# Tuning a nanobody against a Spo0A domain protein

An aspartate projecting from a helix marked the binding site on the target, a sporulation initiation factor Spo0A domain protein from Thomasclavelia. All structures and binding effects described here were inferred by computation, not observed in experiments.

Target sequence: MNREFSIVILPKDQMIEKNSRDKNIFIMKRLYEIFLSIGAPNHLNGFGYLVSAIKRSCSDIEILTEITKELYPSVAREYSTTSSRVEQSIRHIIKVIWSNGNLVELEKMFGYRAKHRPCNSEFISMVTDRLLSEYKIYNE

Starting nanobody: QLQLVESGGGLVQAGGSMRLSCAASGSISAYNMGWHRQAPGKQRELVAAIGLHTTHYDDSVKGRFTISRDNTKNTVYLQMNSLKVEDTAVYYCARYDPFDGGKAYWGQGTQVTVSS

Predicted starting complex, target first:
Amino acid sequence: MNREFSIVILPKDQMIEKNSRDKNIFIMKRLYEIFLSIGAPNHLNGFGYLVSAIKRSCSDIEILTEITKELYPSVAREYSTTSSRVEQSIRHIIKVIWSNGNLVELEKMFGYRAKHRPCNSEFISMVTDRLLSEYKIYNE
Amino acid sequence: QLQLVESGGGLVQAGGSMRLSCAASGSISAYNMGWHRQAPGKQRELVAAIGLHTTHYDDSVKGRFTISRDNTKNTVYLQMNSLKVEDTAVYYCARYDPFDGGKAYWGQGTQVTVSS
Repeated sequence: MNREFSIVILPKDQMIEKNSRDKNIFIMKRLYEIFLSIGAPNHLNGFGYLVSAIKRSCSDIEILTEITKELYPSVAREYSTTSSRVEQSIRHIIKVIWSNGNLVELEKMFGYRAKHRPCNSEFISMVTDRLLSEYKIYNE
Repeated sequence: QLQLVESGGGLVQAGGSMRLSCAASGSISAYNMGWHRQAPGKQRELVAAIGLHTTHYDDSVKGRFTISRDNTKNTVYLQMNSLKVEDTAVYYCARYDPFDGGKAYWGQGTQVTVSS
């Protein structure tokens, strides 16, 4: 009984692209699982905007310092809408999550019991940090 | 088994400053970390949290306290300025579970007493 092992050696630029794809797959799977567990309503426009915002933040963490100038415009271009509508829709879905979401799962997501509903930047930043933490441990 | 050891607490006059340290027995570089406090007869409450790239503060300490981390020393700090009597509590360090943020490793705590 013969076992044959094939090692595929990828060029550096193809390995970089593959590693980025693997990270994106992990991040997106975990993000959807988290949003399901906290009760994020997937029928709201803000759901897609928030997912896109967090995905972009995981790929380029520095965008979190340029939310109004970079993050919202980038999401707005993706959805053929305005930055103002992206901001408002994200604020709305966070409000719905906070009002109707699973309090136990929200506490699990933040690591503490929050006293106040987070603003857009705080929510996006906290979910991004959790996903990057999970990915770093997964990849160890 | 991860151990978290807080230090730096003690007695301080109102208006004073104090720096707490939390030394971890293992790596913290991949983890969100936090400081919580519990005053007598009250529930444990978040003071500050620090992620890989973000910080968060309770409203009662914002502008007065600064959380920081040194991953090479596996240590988290809490710089406390403009201390008030209501800051009197046992302060606990936490390393949050990355998959269940409601779970954490906790230190034994360090007492901070602010006198008027």

Residues are numbered sequentially along each chain, not by an antibody scheme. That aspartate, target Asp129, hydrogen-bonded to the binder's CDR2 loop. CDR1 lay against target Ser133, Lys136 and Ile137, while CDR3 reached from target Lys108 and Gly111 to Glu134. Each round mutated the baseline, meaning the best design so far.

## Round 1: S29D + F99L

Binder Ser29 made a backbone hydrogen bond to target Lys136, and binder Phe99 rested against target Glu134. Tighter binding was computed for S29D + F99L, which became the baseline. Leu99 kept the Glu134 contact, and neighboring Pro98 settled against target Arg130 and Glu134. Asp29 only grazed Lys136. Charge attraction or a better CDR3 fit may have helped, but the mutations were not tested separately.

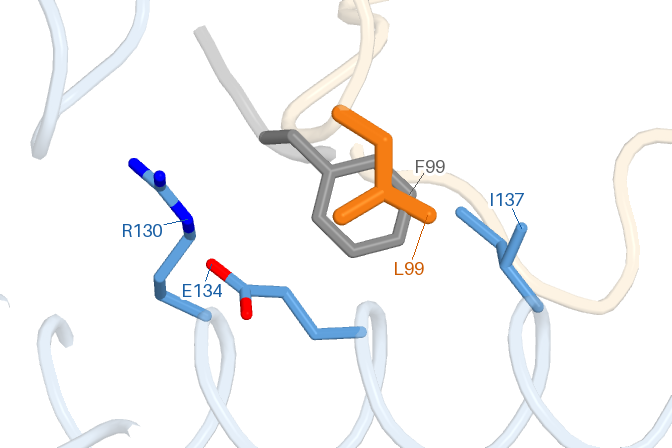
F99L near target Arg130, Glu134 and Ile137, with the old side chain gray, the new one orange and target residues blue. Here and below, any dashes link polar atoms that lie close in one sampled model; only those that persist from model to model count as bonds in the text.

## Round 2: T54S + L99E

Binder Thr54 touched target Ser125 and hydrogen-bonded to Asp129, while binder Leu99 met target Glu134. T54S + L99E left a predicted binder of about equal strength, so the baseline stood. Ser54 kept the hydrogen bonds without the packing, and Glu99 found no lasting partner. The lost contacts were perhaps minor, or offset by binder Tyr96 meeting target Tyr112.

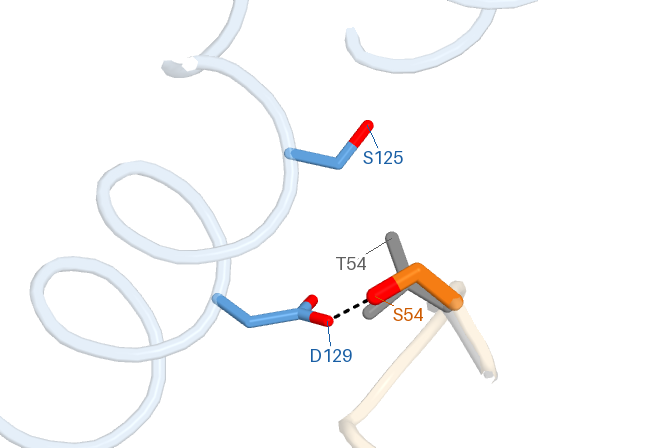
T54S beside target Ser125 and Asp129.

## Round 3: Y31G + N32P

Binder Tyr31 leaned on target Ile137, and binder Asn32 brushed target Asp129, Arg130 and Ser133. After Y31G + N32P, the predicted affinity was lower, and the pair was dropped. Both new residues merely skimmed target Ser133. Removing the ring sacrificed a hydrophobic contact, and glycine followed by proline may have reshaped CDR1.

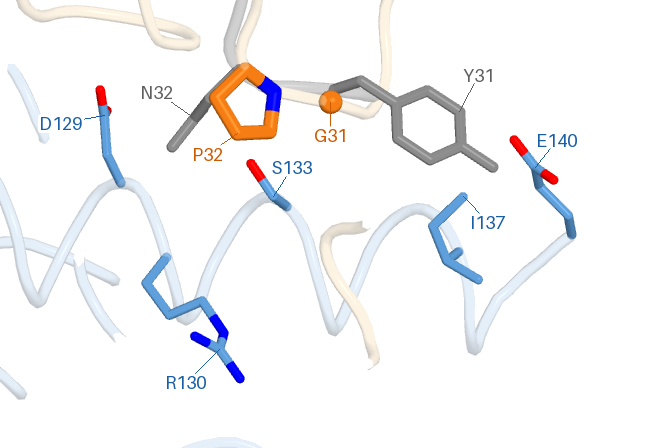
Y31G + N32P near target Asp129, Ser133 and Ile137.

## Round 4: N32T + Y96F

Binder Asn32 lightly touched the target helix around Asp129, and binder Tyr96 covered target Gly111. Computation gave tighter binding for N32T + Y96F, and both were carried forward. Phe96 still covered Gly111, and Thr32 grazed Asp129. Binder Asp29 gained a salt bridge to target Lys136, although binder Thr54 lost its hydrogen bonds to Asp129. Shedding the tyrosine hydroxyl may have made the ring easier to bury, but either mutation could have been responsible.

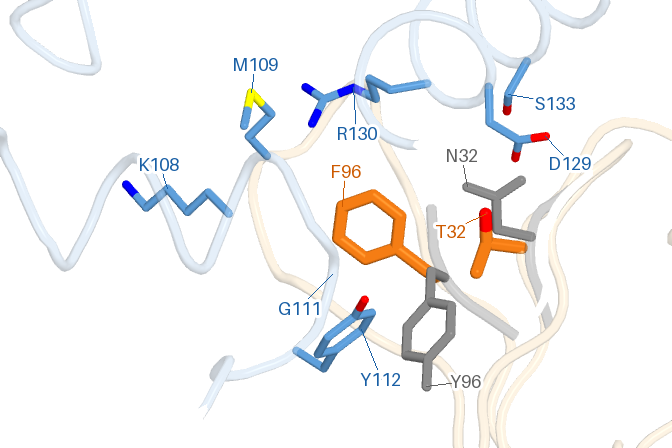
N32T + Y96F near target Gly111, Tyr112 and Asp129.

## Round 5: G51S + D58G

Binder Gly51 lay just within reach of target Asp129, and binder Asp58 formed a salt bridge with target Lys115. G51S + D58G left a much weaker binder in the model and was discarded. Ser51 pressed against Asp129, which gained hydrogen bonds from CDR2, but Gly58 made no stable contact. The missing salt bridge, crowding at position 51, or both probably outweighed those gains.

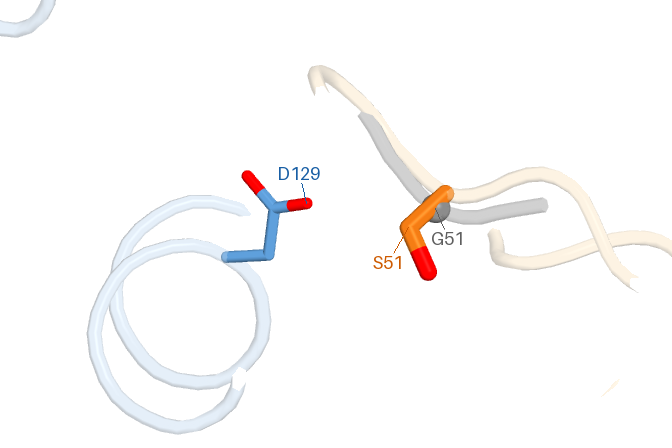
G51S beside target Asp129.

## Round 6: A30L + G51K

Binder Ala30 touched target Lys136 and made a backbone hydrogen bond to Ser133, while binder Gly51 grazed target Asp129. After A30L + G51K, the expected affinity was far lower, and neither was kept. Leu30 contacted Ser133 and Lys136, and Lys51 reached Asp129 and Ser133. However, the nanobody shifted, losing its Asp29 salt bridge and Tyr31 packing, which suggested too little room for the added bulk.

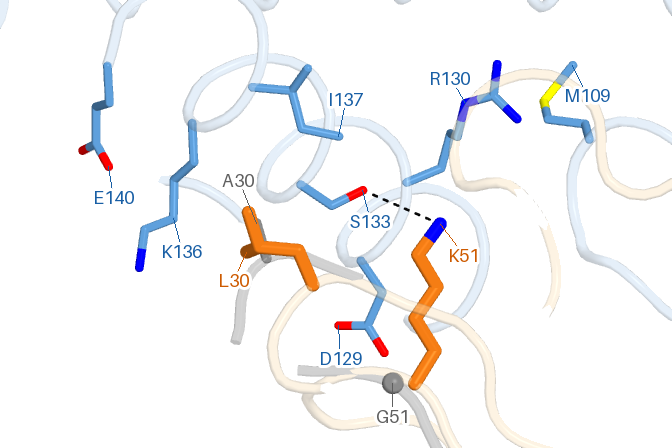
A30L + G51K near target Asp129, Ser133 and Lys136.

## Round 7: L52H + G102Q

Binder Leu52 nestled against target Leu132 and Ser133, whereas binder Gly102 had no regular partner. Much weaker binding was computed for L52H + G102Q, so the baseline held. His52 hydrogen-bonded to Ser133 but left Leu132, and Gln102 skimmed target Glu107 and Lys108. A polar ring was plausibly a poor substitute for leucine-to-leucine packing.

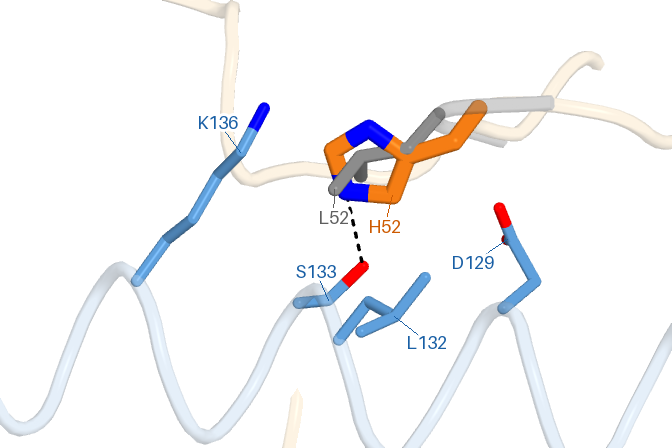
L52H among target Asp129, Leu132, Ser133 and Lys136.

## Round 8: H53Q + G101W

Binder His53 touched target Ile61 and bonded through its backbone to Asp129, while binder Gly101 brushed target Lys108. H53Q + G101W left a far weaker predicted binder and was set aside. Gln53 preserved the histidine's contacts, and Trp101 gained a backbone hydrogen bond with Lys108 and lay on target Phe110 and Gly111. Binder Asp58 and Asp59, however, lost their links to target Lys115 and His116, possibly the price of accommodating tryptophan.

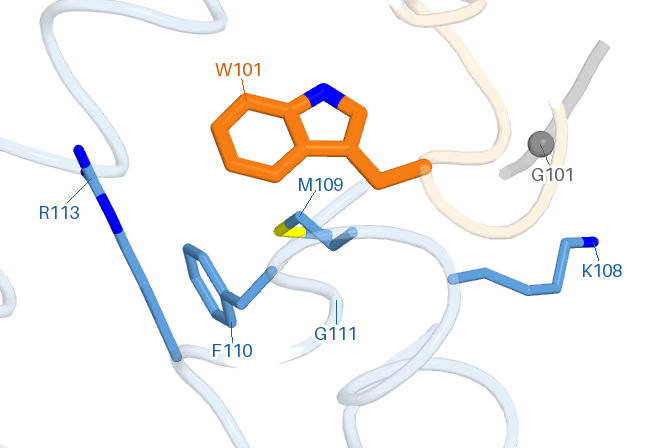
G101W near target Lys108, Phe110 and Gly111, with the old binder laid onto the new pose.

## Round 9: L52I + H56F

Binder Leu52 contacted target Leu132 and Ser133, and binder His56 rested on target Tyr112. After L52I + H56F, the modelled affinity was much lower, and the baseline stayed. Both new residues kept the same partners, so the contacts did not explain the loss.

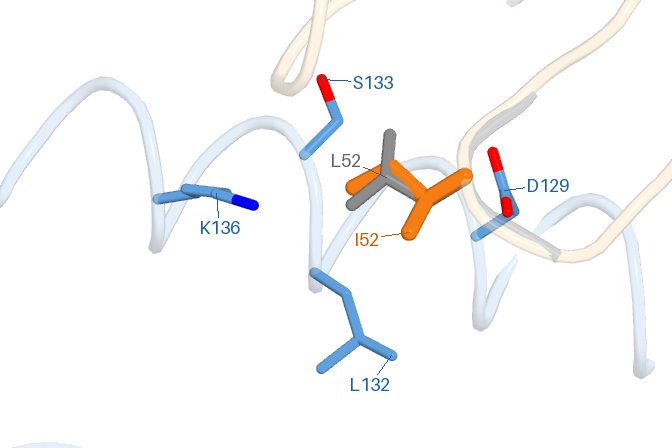
L52I beside target Asp129, Leu132 and Ser133.

## Round 10: H56M + D58Y

Binder His56 and Asp58 engaged target Tyr112 and Lys115, respectively. The calculation for H56M + D58Y gave far weaker binding, and both were rejected. Met56 reached target Met126 as well as Tyr112, but Tyr58 held no steady contact, and binder Asp59 lost its hydrogen bond to target His116. As in round 5, removing the salt bridge was a likely cost.

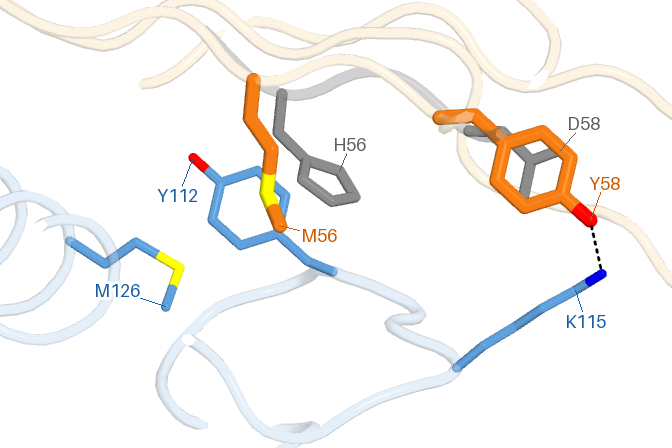
H56M + D58Y near target Tyr112, Lys115 and Met126.

## Round 11: H53F + D97P

Binder His53 met target Ile61 and Asp129, while binder Asp97 had no consistent target contact. H53F + D97P left a stronger predicted binder, which became the baseline. Phe53 kept the backbone hydrogen bond to Asp129 and spread across target Ile61, Leu64, Ser125 and Thr128. Binder Thr54 also regained its hydrogen bonds to Asp129. The phenyl ring probably suited this partly hydrophobic patch, although Pro97, without a target partner, may have contributed by stiffening CDR3.

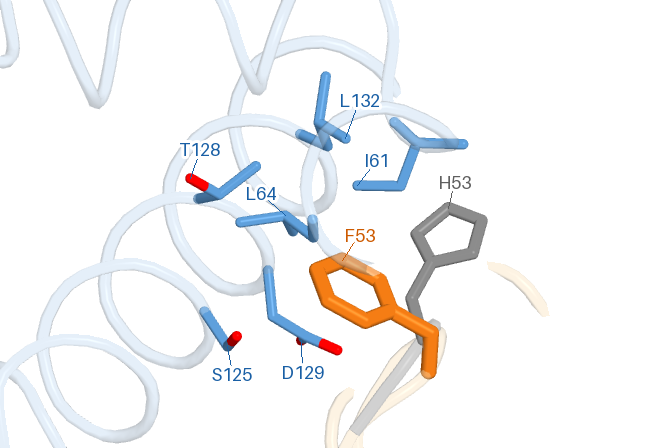
H53F among target Ile61, Leu64, Ser125, Thr128 and Asp129.

## Round 12: D29S + G51F

Binder Asp29 paired with target Lys136, and binder Gly51 lightly touched target Asp129 and Arg130. After D29S + G51F, the computed affinity was far lower, and neither was retained. The variant could not be placed reliably on the target, so its contacts were unknown. A ring at position 51 may simply not have fitted, and serine could not supply a salt bridge.

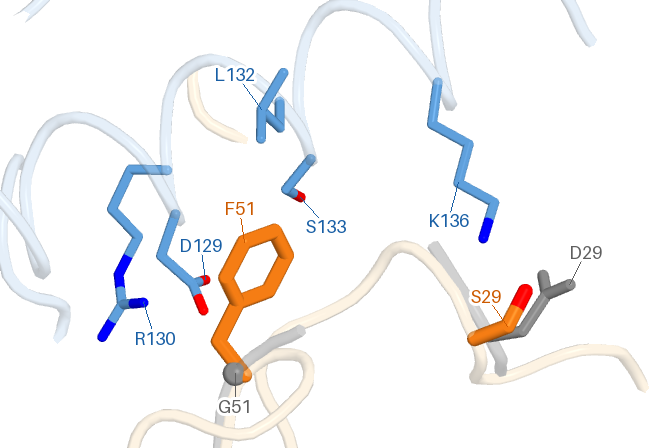
D29S + G51F laid onto the earlier design's pose, near target Asp129, Arg130 and Lys136.

## Round 13: G51S + F96S

Binder Gly51 bordered target Asp129 and Arg130, and binder Phe96 covered target Gly111. Weaker binding was computed for G51S + F96S, leaving the baseline in place. Ser96 hydrogen-bonded to the Gly111 backbone, and Ser51 grazed target Phe110 and Asp129. Binder Ala30 lost its hydrogen bond to target Ser133, and binder Leu52 lost some packing. The new polar bond apparently did not repay these losses and the missing ring.

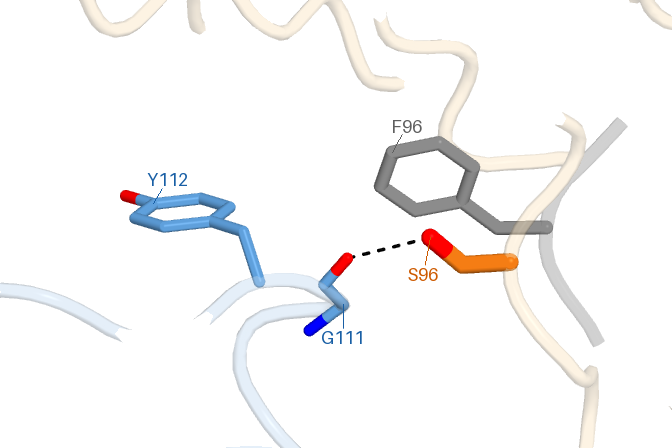
F96S beside target Gly111 and Tyr112.

## Round 14: D29S + F96Y

Binder Asp29, paired with target Lys136, and binder Phe96, lying on target Gly111, reverted to their starting identities. D29S + F96Y left a much weaker binder by prediction and was not adopted. Ser29 scarcely reached Lys136, and Tyr96 had no stable contact. This supported a role for the salt bridge, the hydroxyl-free ring, or both.

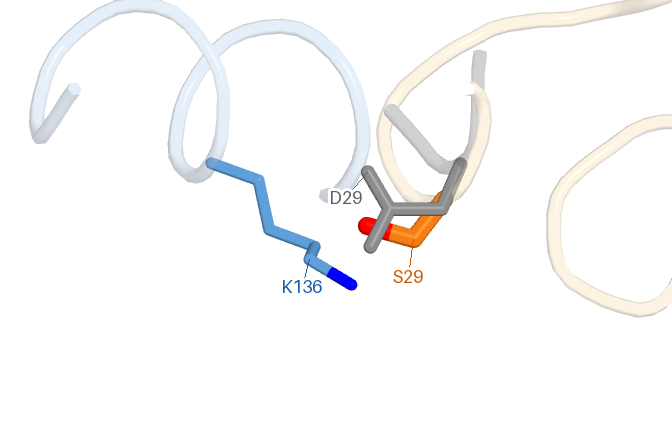
D29S beside target Lys136.

## Round 15: Y31L + L52H

Binder Tyr31 touched target Ile137, and binder Leu52 lay against target Asp129, Leu132 and Ser133. After Y31L + L52H, the predicted affinity was lower, so the baseline remained. Leu31 contacted target Lys136 and Ile137, while His52 traded its packing partners for target Ile61. The binder's Asp29 salt bridge and Ala30 hydrogen bond disappeared, and new CDR1 hydrogen bonds seemingly failed to compensate.

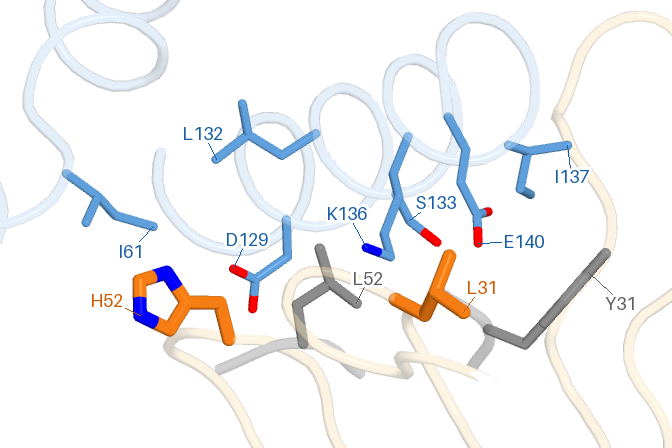
Y31L + L52H near target Ile61, Leu132, Lys136 and Ile137.

## Round 16: A49I + G51E

Binder Ala49 skimmed target Tyr112, and binder Gly51 brushed target Asp129 and Arg130. Computation indicated much weaker binding for A49I + G51E, and the pair was dropped. No trustworthy arrangement of the complex emerged. Glutamate would have brought bulk and negative charge close to Asp129, a plausible but unconfirmed cause.

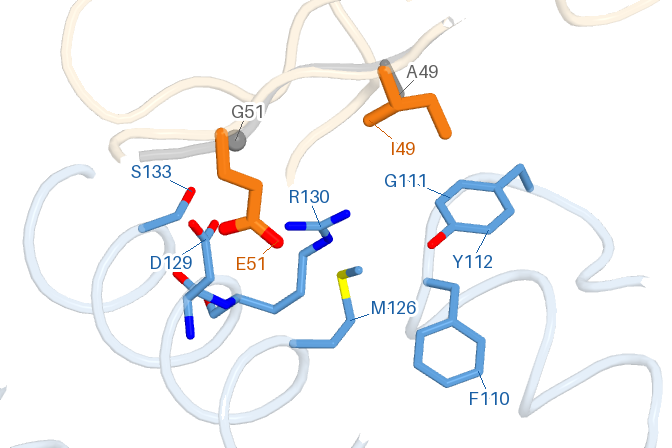
A49I + G51E laid onto the earlier design's pose, near target Tyr112, Asp129 and Arg130.

## Round 17: H56I + P98Y

Binder His56 and Pro98 rested on target Tyr112 and Ile137, respectively. H56I + P98Y left a far weaker modelled binder and was discarded. Ile56 added target Phe5 and Met126 to its contacts, and Tyr98 moved onto target Arg130, Ser133 and Glu134. The nanobody shifted, and its Asp59 lost the hydrogen bond to target His116, suggesting that the extra packing disturbed the overall fit.

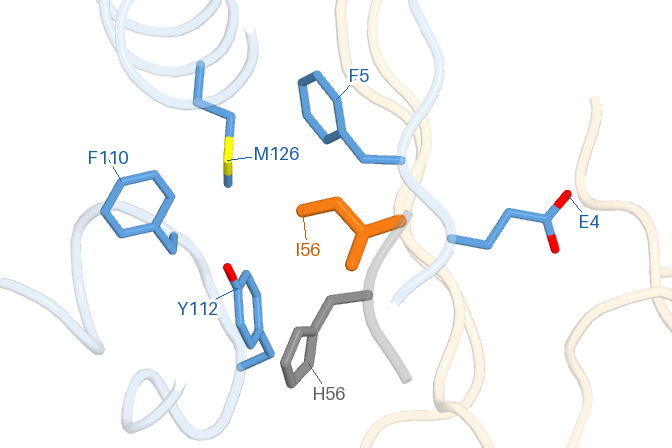
H56I near target Phe5, Tyr112 and Met126.

## Round 18: H56V + L99R

Binder His56 met target Tyr112, and binder Leu99 lay among target Met109, Arg130 and Glu134. After H56V + L99R, the expected affinity was lower, and the baseline was unchanged. Val56 touched target Tyr112 and Met126. Arg99 formed a salt bridge with Glu134 but also approached target Arg30. That repulsion, or the loss of histidine, may have outweighed the new charge pair.

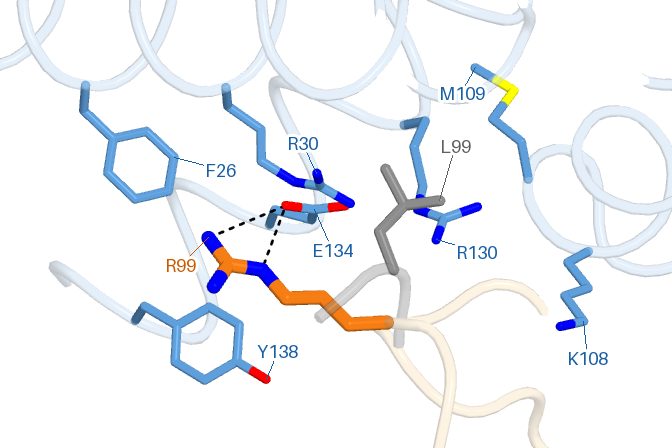
L99R near target Arg30, Glu134 and Tyr138.

## What the target wants from a binder

The best design arose in round 11 and carried S29D + N32T + H53F + Y96F + D97P + F99L. Its interface was modelled with confidence, and its predicted binding was far stronger than that of the starting nanobody.

Final sequence: QLQLVESGGGLVQAGGSMRLSCAASGSIDAYTMGWHRQAPGKQRELVAAIGLFTTHYDDSVKGRFTISRDNTKNTVYLQMNSLKVEDTAVYYCARFPPLDGGKAYWGQGTQVTVSS

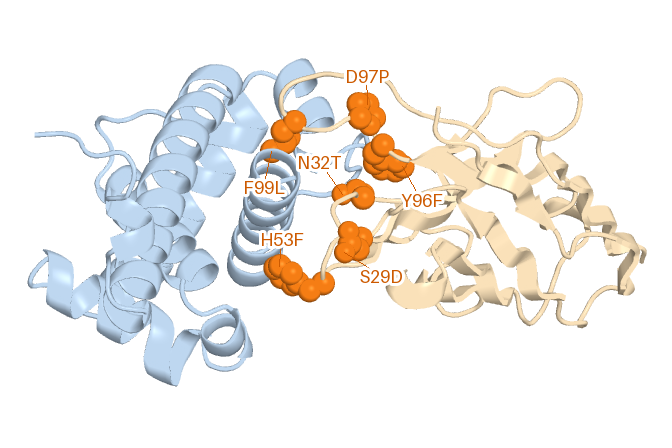
The final complex, with the target pale blue, the binder pale orange and side chains that differ from the start as orange spheres.

The predictions favored a CDR2 that hydrogen-bonded to target Asp129 through the backbone of binder residues 52 to 54 and a hydroxyl at 54. Around this center, they favored binder Leu52 against target Leu132 and binder Phe53 against target Ile61 and Leu64. Farther out, the preferred design placed aspartates at 29 and 58 opposite target Lys136 and Lys115, tyrosine at 31 on target Ile137, histidine at 56 on target Tyr112, and phenylalanine at 96 over target Gly111. Binder position 99 appeared more tolerant.

The predictions disfavored every design that gave binder position 51 a side chain, removed Asp58, replaced Leu52, or exchanged His56 for a hydrophobic residue. Because mutations came in pairs, each of these preferences remains an inference. Overall, the models favored modest hydrophobic changes that preserved the outer salt bridges, and disfavored bulk that gained local contacts while displacing the binder.